The target is an Imm33 domain-containing immunity protein from Pseudomonadota.

Target sequence: MLNPKIFSLPEEELPVKDVPQGYAIVSDQVAKEGMPIRFLYREEPDAAFPPDSGWRMFSGFEDDDYADNADNFHFYSLQRMANYQPAIAKLLHSPTGSVFEQDLHQPDFVAVSDWEIPQE

Starting nanobody, numbered sequentially along the chain: EVQLQESGGGLVQAGGSLRLSCAASGRSSITGAVGWFRQAPGKEREFVAEIRSIFSRTYYADSVKGRFTISRDNAKNTVYLQMNSLKPEDTAVYYCAAFTPEDLEWAYWGQGTQVTVSS

In silico complex, binder last:
């Protein structure tokens, strides 16, 4: 279940509260086009931006050219994203190195073990 | 607009293999995701497999997991469905479809290729 109206609410009015602090990098296909998050992973935060949680969130339909263009991605608080798509809220407590994807036929996320987060 | 053309269908005995191809033309690349669907006589169209753009992640219907493999060759703008250990219940017309970000749906469909698996 998605709640796109939460993008216009102040942070203090967001109903889901049990969420780690910080920001995620989110695909515009999710945040602007309204697609569900279907792929997300947590890498080491960017030390140049201390609020970065390390979470990166995608619709799953970004091709290589789209994903390589930084203008297609923006920061959003973890609280905002968990209110947008409550199904991810408990996943956001997972440690660096975690990778999750959503099945085509079920709302549940599964842990991914056959893909490695790129190291920088 | 994207145009999709399936090929590789045919008659095969149970236990055999076939490889289907989905070639895209029109706009220069398959974007978003490509999926395979199938429809047996008297049944509704059902999902078979999908390959998404992001990291080439693949997804399969439970009925084909472990037997079918979807893959993509970007240089040829073509998606493949390798079908192994075929069963009579795999008999159907197989369609490829493209999900595009502009349309946010499975907007383009091929005309289908027949796969018949005999006992």
């Amino acid at each position: 279940m998605l709640n796109p109206k939460i993008f216009s609410l102040p942070e203090e009015e967001l109903p889901v509260k049990d969420v780690p602090q910080g920001y995620a990098i989110v695909s515009d296909q999710v945040a602007k086009e309204g697609m569900p998050i279907r792929f997300l992973y947590r890498e080491e935060p960017d030390a140049a931006f201390p609020p970065d949680s390390g979470w990166r969130m995608f619709s799953g339909f970004e091709d290589d050219d789209y994903a390589d263009n930084a203008d297609n991605f923006h920061f959003y608080s973890l609280q905002r994203m968990a209110n947008y798509q409550p199904a991810i809220a408990k996943l956001l407590h997972s440690p660096t190195g975690s990778v999750f994807e959503q099945d085509l036929h079920q709302p549940d996320f599964v842990a991914v073990s056959d893909w490695e987060i790129p190291q920088e | 607009e994207v145009q999709l053309q399936e090929s590789g269908g045919g008659l095969v005995q149970a236990g055999g293999s076939l490889r289907l191809s989905c070639a895209a033309s029109g706009r220069s690349s398959i974007t978003g995701a490509v999926g395979w669907f199938r429809q047996a006589p008297g049944k509704e169209r059902e999902f078979v497999a999908e390959i998404r753009s992001i990291f080439s992640r693949t997804y399969y219907a439970d009925s084909v997991k472990g037997r079918f493999t979807i893959s993509r060759d970007n240089a040829k703008n073509t998606v493949y469905l390798q079908m192994n250990s075929l069963k009579p219940e795999d008999t159907a017309v197989y369609y490829c479809a493209a999900f595009t970000p502009e349309d946010l749906e499975w907007a383009y469909w091929g005309q289908g290729t027949q796969v018949t698996v005999s006992s």

All structures and binding effects described here are computed, not measured.

## Mutant 1: I54L

Problem: The binder's I54, in CDR2, packs against target F58 and G60, and its backbone hydrogen-bonds to that of target E62. What does I54L do?

Solution: Predicted binding is improved, and this mutant becomes the best design so far. Leucine keeps those contacts, reaches target F39 and adds a backbone hydrogen bond with G60. Branching farther from the backbone probably suits this aromatic patch.

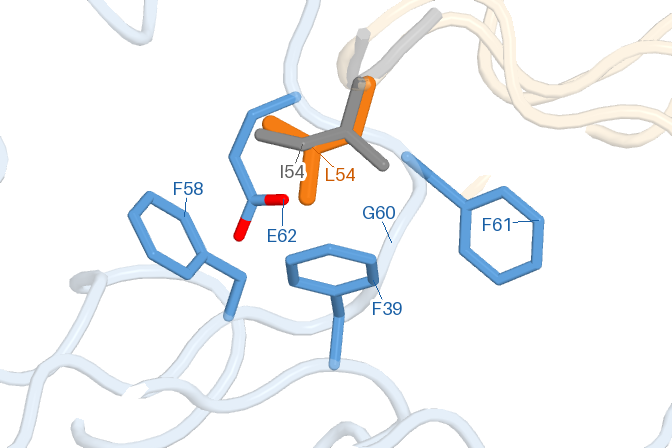
I54L beside target F39, F58 and G60 to E62, with the old side chain gray, the new one orange and target residues blue. Dashes in these pictures mark polar contacts in a single prediction; only those that persist from model to model count as bonds in the text.

## Mutant 2: L54W

Problem: The binder's L54 now lies against target F39, F58 and G60. How does the larger ring system of L54W fare there?

Solution: Computed binding goes down sharply, and no reliable bound structure emerges. Tryptophan may be too bulky for a spot where the two backbones meet. L54 stays.

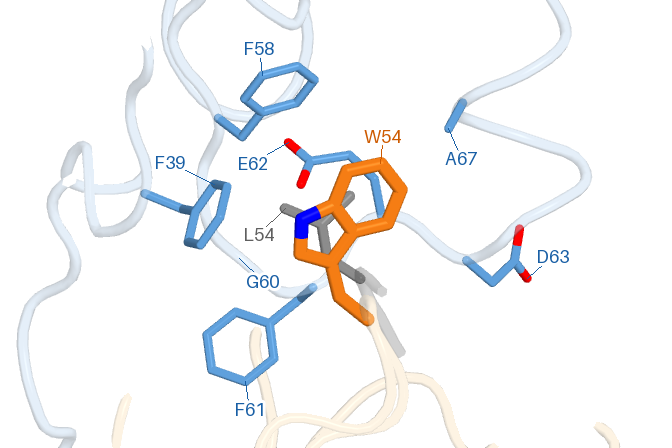
L54W with target F39, F58, G60 to D63 and A67.

## Mutant 3: L54N

Problem: L54N puts a polar side chain of roughly leucine's shape against the same target residues, F39, F58 and G60. What follows?

Solution: The swap is computed to be unfavorable. Asparagine keeps the backbone pairing, touches target F61 and adds a hydrogen bond to the E62 backbone, but loses F39. Nonpolar packing seems worth more here, so leucine is retained.

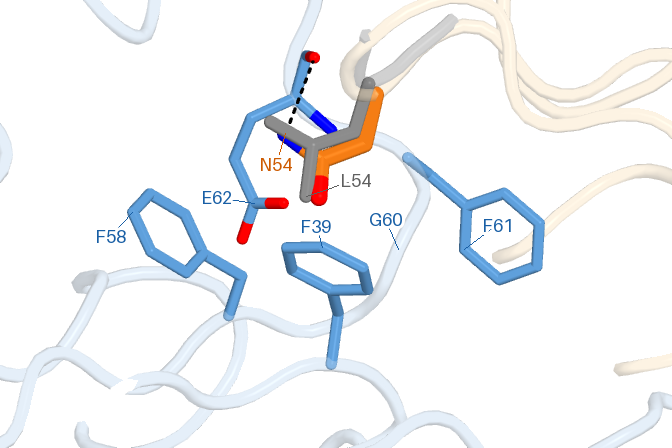
L54N with target F39, F58 and G60 to E62.

## Mutant 4: R52N and E102H

Problem: The binder's R52, in CDR2, packs on target F61 and sits near the like charge of target R38. Its E102, in CDR3, has no lasting contact. What comes of R52N with E102H?

Solution: Predicted binding is essentially unchanged, and neither swap is kept. N52 hydrogen-bonds to target R38, which also forms a salt bridge with binder E50, while H102 packs on target M35. These gains may be offset by position 52 losing F61, but the two swaps cannot be judged separately.

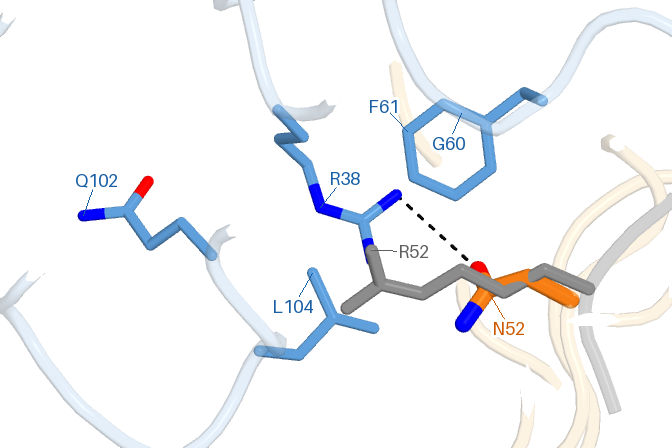
R52N with target R38, G60, F61, Q102 and L104.

## Mutant 5: G32D

Problem: The binder's G32, in CDR1, only grazes target G60 and F61. What happens with G32D?

Solution: Computed binding goes down, so glycine stays. Aspartate merely brushes F61 and finds no partner for its charge. The loop may need glycine's small size or backbone freedom.

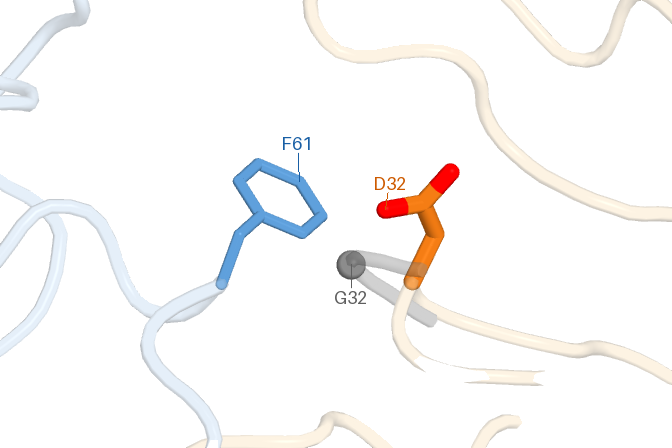
G32D beside target F61.

## Mutant 6: L54K and F99A

Problem: The binder's L54 rests on target F39, F58 and G60, and its F99, in CDR3, rests on target F61. What is the effect of L54K with F99A?

Solution: The pair is computed to be strongly unfavorable, yields no dependable complex and is dropped. Lysine brings charge to a nonpolar patch, and alanine removes a packing ring. Either or both could be responsible.

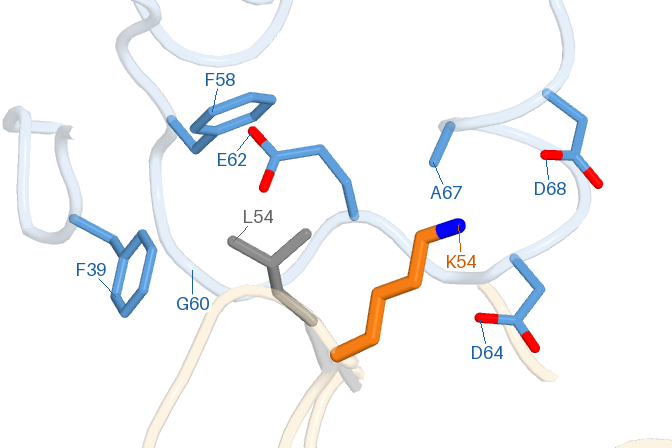
L54K with target F39, F58, G60, E62, D64, A67 and D68.

## Mutant 7: A33G

Problem: The methyl group of the binder's A33, in CDR1, packs against target F61. Does removing it with A33G matter?

Solution: Predicted binding stays about the same, and A33 is retained. Glycine hardly reaches F61, but binder S53 gains hydrogen bonds to the target backbone at F61 and E62, which may compensate.

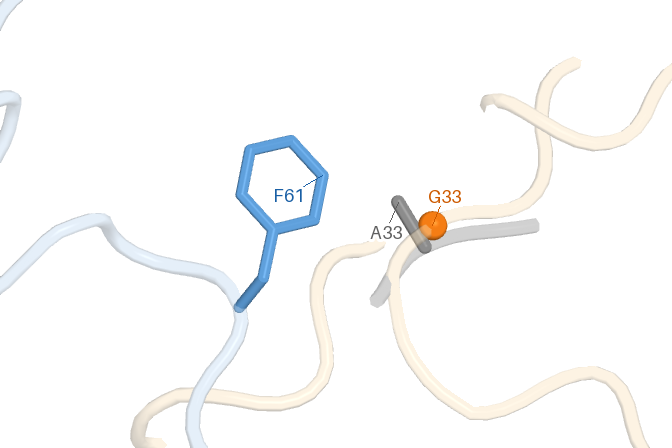
A33G beside target F61.

## Mutant 8: L54M and P101F

Problem: The binder's L54 contacts target F39, F58 and G60, while its P101, in CDR3, contacts target M35. How do L54M and P101F fare together?

Solution: Predicted binding is greatly reduced, with no trustworthy pose, and both swaps are discarded. Methionine is more flexible than leucine, and replacing proline with a large ring could reshape CDR3. Which matters more is unresolved.

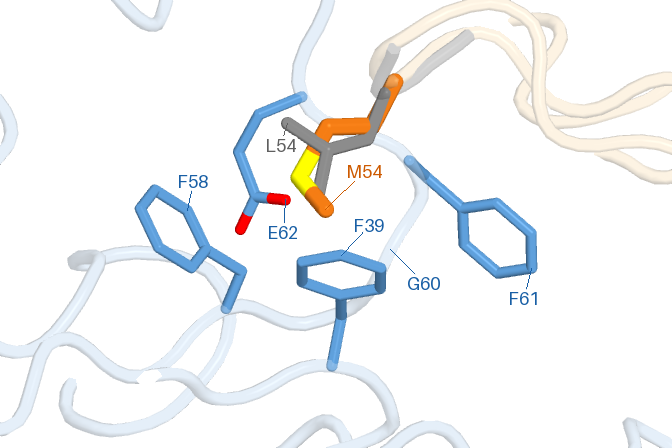
L54M with target F39, F58 and G60 to E62.

## Mutant 9: F55W and R57I

Problem: In the binder's CDR2, F55 packs on target F39 and W115. R57 also packs on F39 and forms salt bridges with target E101 and D114. What do F55W and R57I do?

Solution: Computed binding falls steeply, and the complex cannot be modelled with confidence. Isoleucine cannot form salt bridges, and tryptophan may crowd the neighboring rings. Neither is carried forward.

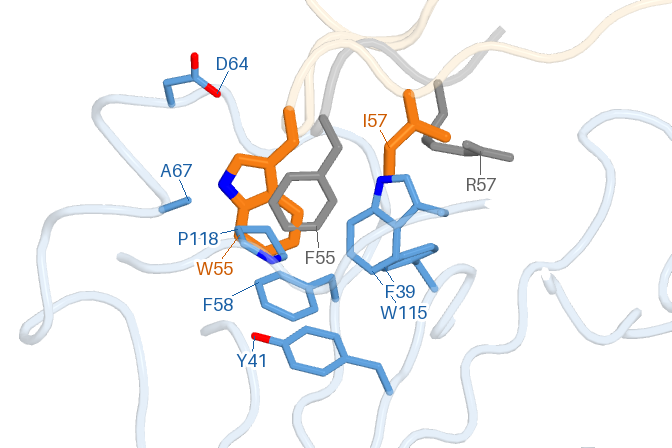
F55W and R57I with target F39, Y41, F58, D64, A67, W115 and P118.

## Mutant 10: F55Y and R57A

Problem: F55Y adds a hydroxyl to the binder's ring beside target F39 and W115. R57A shortens the side chain that pairs with target E101 and D114. What is the result?

Solution: This combination is also computed to be highly unfavorable, again without a reliable pose, and is set aside. Losing arginine's salt bridges would explain both this mutant and the previous one, although position 55 changes each time too.

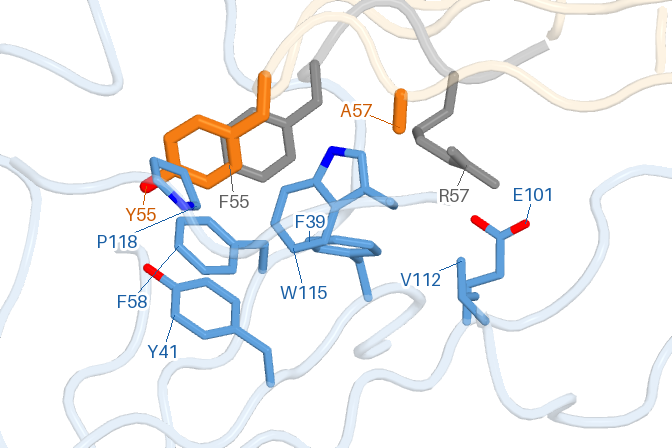
F55Y and R57A with target F39, Y41, F58, E101, V112, W115 and P118.

## Mutant 11: I30G

Problem: The binder's I30, in CDR1, makes no consistent contact with the target. What should we expect from I30G?

Solution: Computed binding goes up, so G30 joins L54 in the best design so far. Glycine only skims target D63, too little to explain the gain. It may let the loop settle more comfortably.

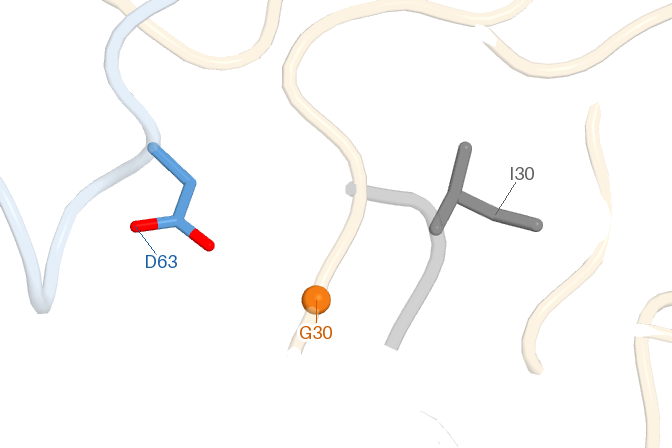
I30G near target D63, with the old binder laid onto the new pose.

## Mutant 12: G32L and L104V

Problem: The binder's G32 lightly touches target G60 and F61, and the binder's L104, in CDR3, packs on target M35. What happens with G32L and L104V?

Solution: Predicted binding is reduced by a wide margin, and neither swap is kept. L32 scarcely meets F61, while V104 leaves M35 and just brushes target R38. Binder R52 also loses its packing on target G60 and F61. Crowding at 32 or shorter reach at 104 could underlie this rearrangement.

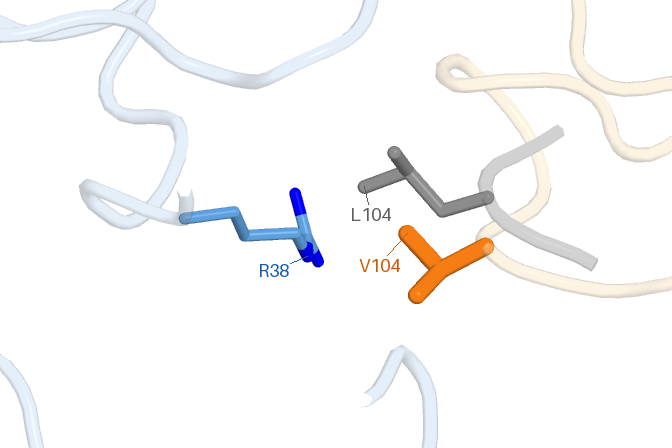
L104V near target R38, with the old binder laid onto the new pose.

## Mutant 13: Y59F and F99M

Problem: The binder's Y59, in CDR2, packs on target E101 and D103 and hydrogen-bonds to E101. Its F99 packs on target M35 and F61. How do Y59F and F99M fare?

Solution: The pair is computed to be favorable, and both swaps enter the best design so far. F59 keeps the packing without the hydrogen bond. M99 keeps F61 but loses M35, and binder L104 now reaches F61 too. Flexible methionine may let CDR3 fit around that ring, but neither swap can be credited alone.

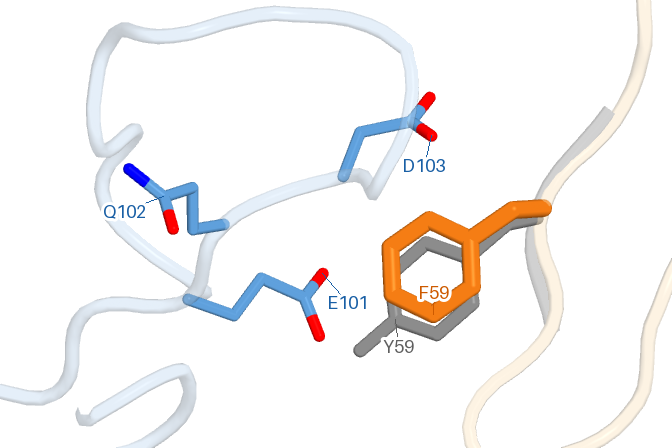
Y59F with target E101, Q102 and D103.

## Mutant 14: F55R

Problem: The binder's F55 now sits among target F39, Y41 and W115. Arginine can also stack on aromatic rings, so what does F55R do?

Solution: Computed binding drops sharply, and F55 stays. Arginine still packs on F39 and W115 but loses Y41. Partly burying a charge probably costs more than its stacking returns.

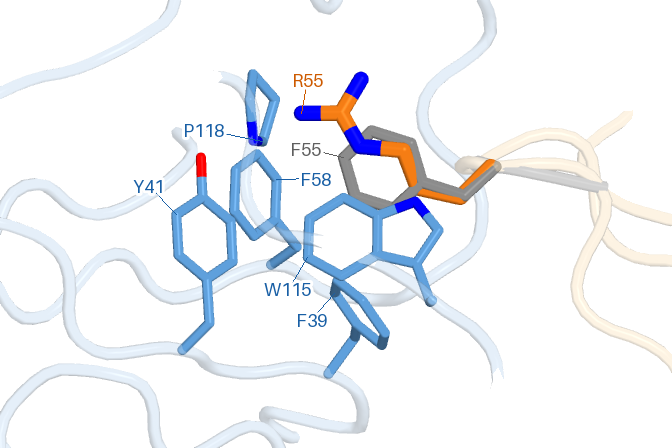
F55R with target F39, Y41, F58, W115 and P118.

## Mutant 15: G32N

Problem: The binder's G32 still barely meets target G60 and F61. What is the effect of an uncharged, polar side chain, G32N?

Solution: Predicted binding is greatly reduced, so G32 remains. Asparagine packs on F61 and hydrogen-bonds to its backbone. However, binder L54 loses its backbone bond with G60, and binder P101 loses target M35 and F61. A side chain here appears to displace neighboring loops, consistent with the setbacks for mutants carrying aspartate or leucine.

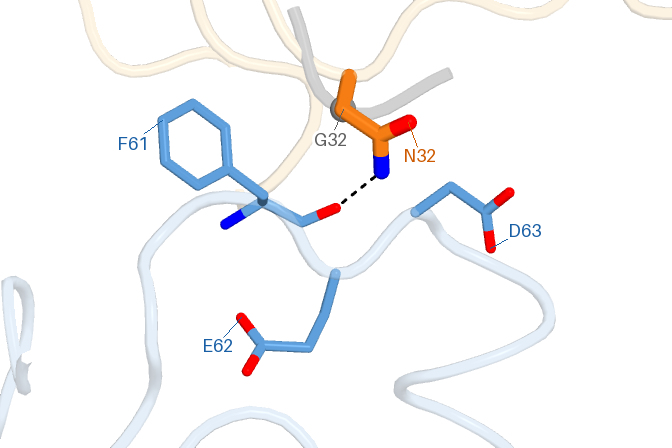
G32N with target F61, E62 and D63.

## Mutant 16: F59I

Problem: The ring of the binder's F59 lies against target E101 and D103. How does F59I, nonpolar but branched, compare?

Solution: The swap is computed to be strongly unfavorable, and F59 is kept. Isoleucine holds D103 but loses E101, and binder L104 slips off target F61. A flat ring probably spans this surface better.

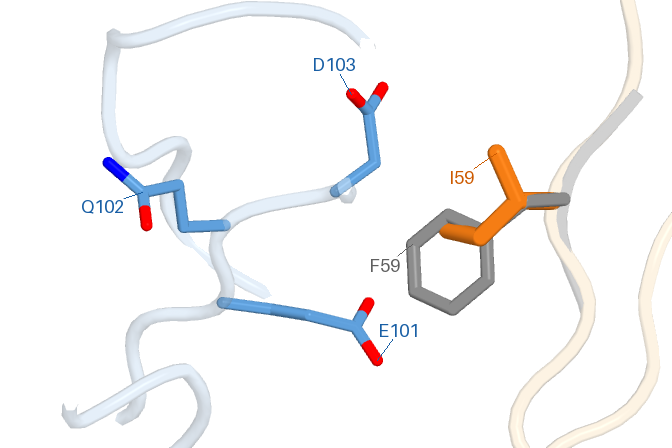
F59I with target E101, Q102 and D103.

## What the predictions favor

The best design overall carries I30G, I54L, Y59F and F99M. Its modelled interface is confident, and its predicted binding is greatly improved over the start.

Final sequence: EVQLQESGGGLVQAGGSLRLSCAASGRSSGTGAVGWFRQAPGKEREFVAEIRSLFSRTFYADSVKGRFTISRDNAKNTVYLQMNSLKPEDTAVYYCAAMTPEDLEWAYWGQGTQVTVSS

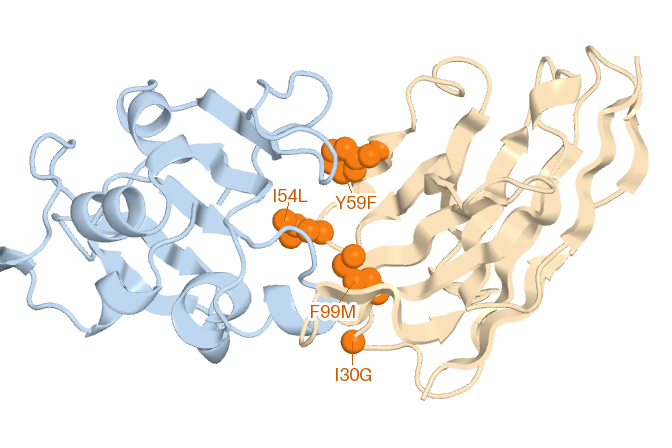
The final complex, with the target pale blue, the binder pale orange and side chains that differ from the start as orange spheres.

CDR2 carries much of the modelled interface. The predictions favor leucine at binder position 54, against target F39, F58 and G60, and phenylalanine at 55, among target F39, Y41 and W115. They favor a ring at 59 over target E101 and D103. Arginine at 57 pairs with target E101 and D114 and appears worth keeping, though it is never swapped alone.

Target F61 is the other hub, surrounded by binder A33, R52, M99, P101 and L104. Nonpolar packing seems to suit it, with methionine at 99 supported only alongside F59. In CDR1, glycine is preferred at 30 and 32, while 33 accepts alanine or glycine.

The predictions argue against a side chain at binder position 32, a bulky or polar residue at 54, a positive charge at 55 and isoleucine at 59. Extra hydrogen bonds do not raise computed binding in these mutants when they come at the expense of existing packing.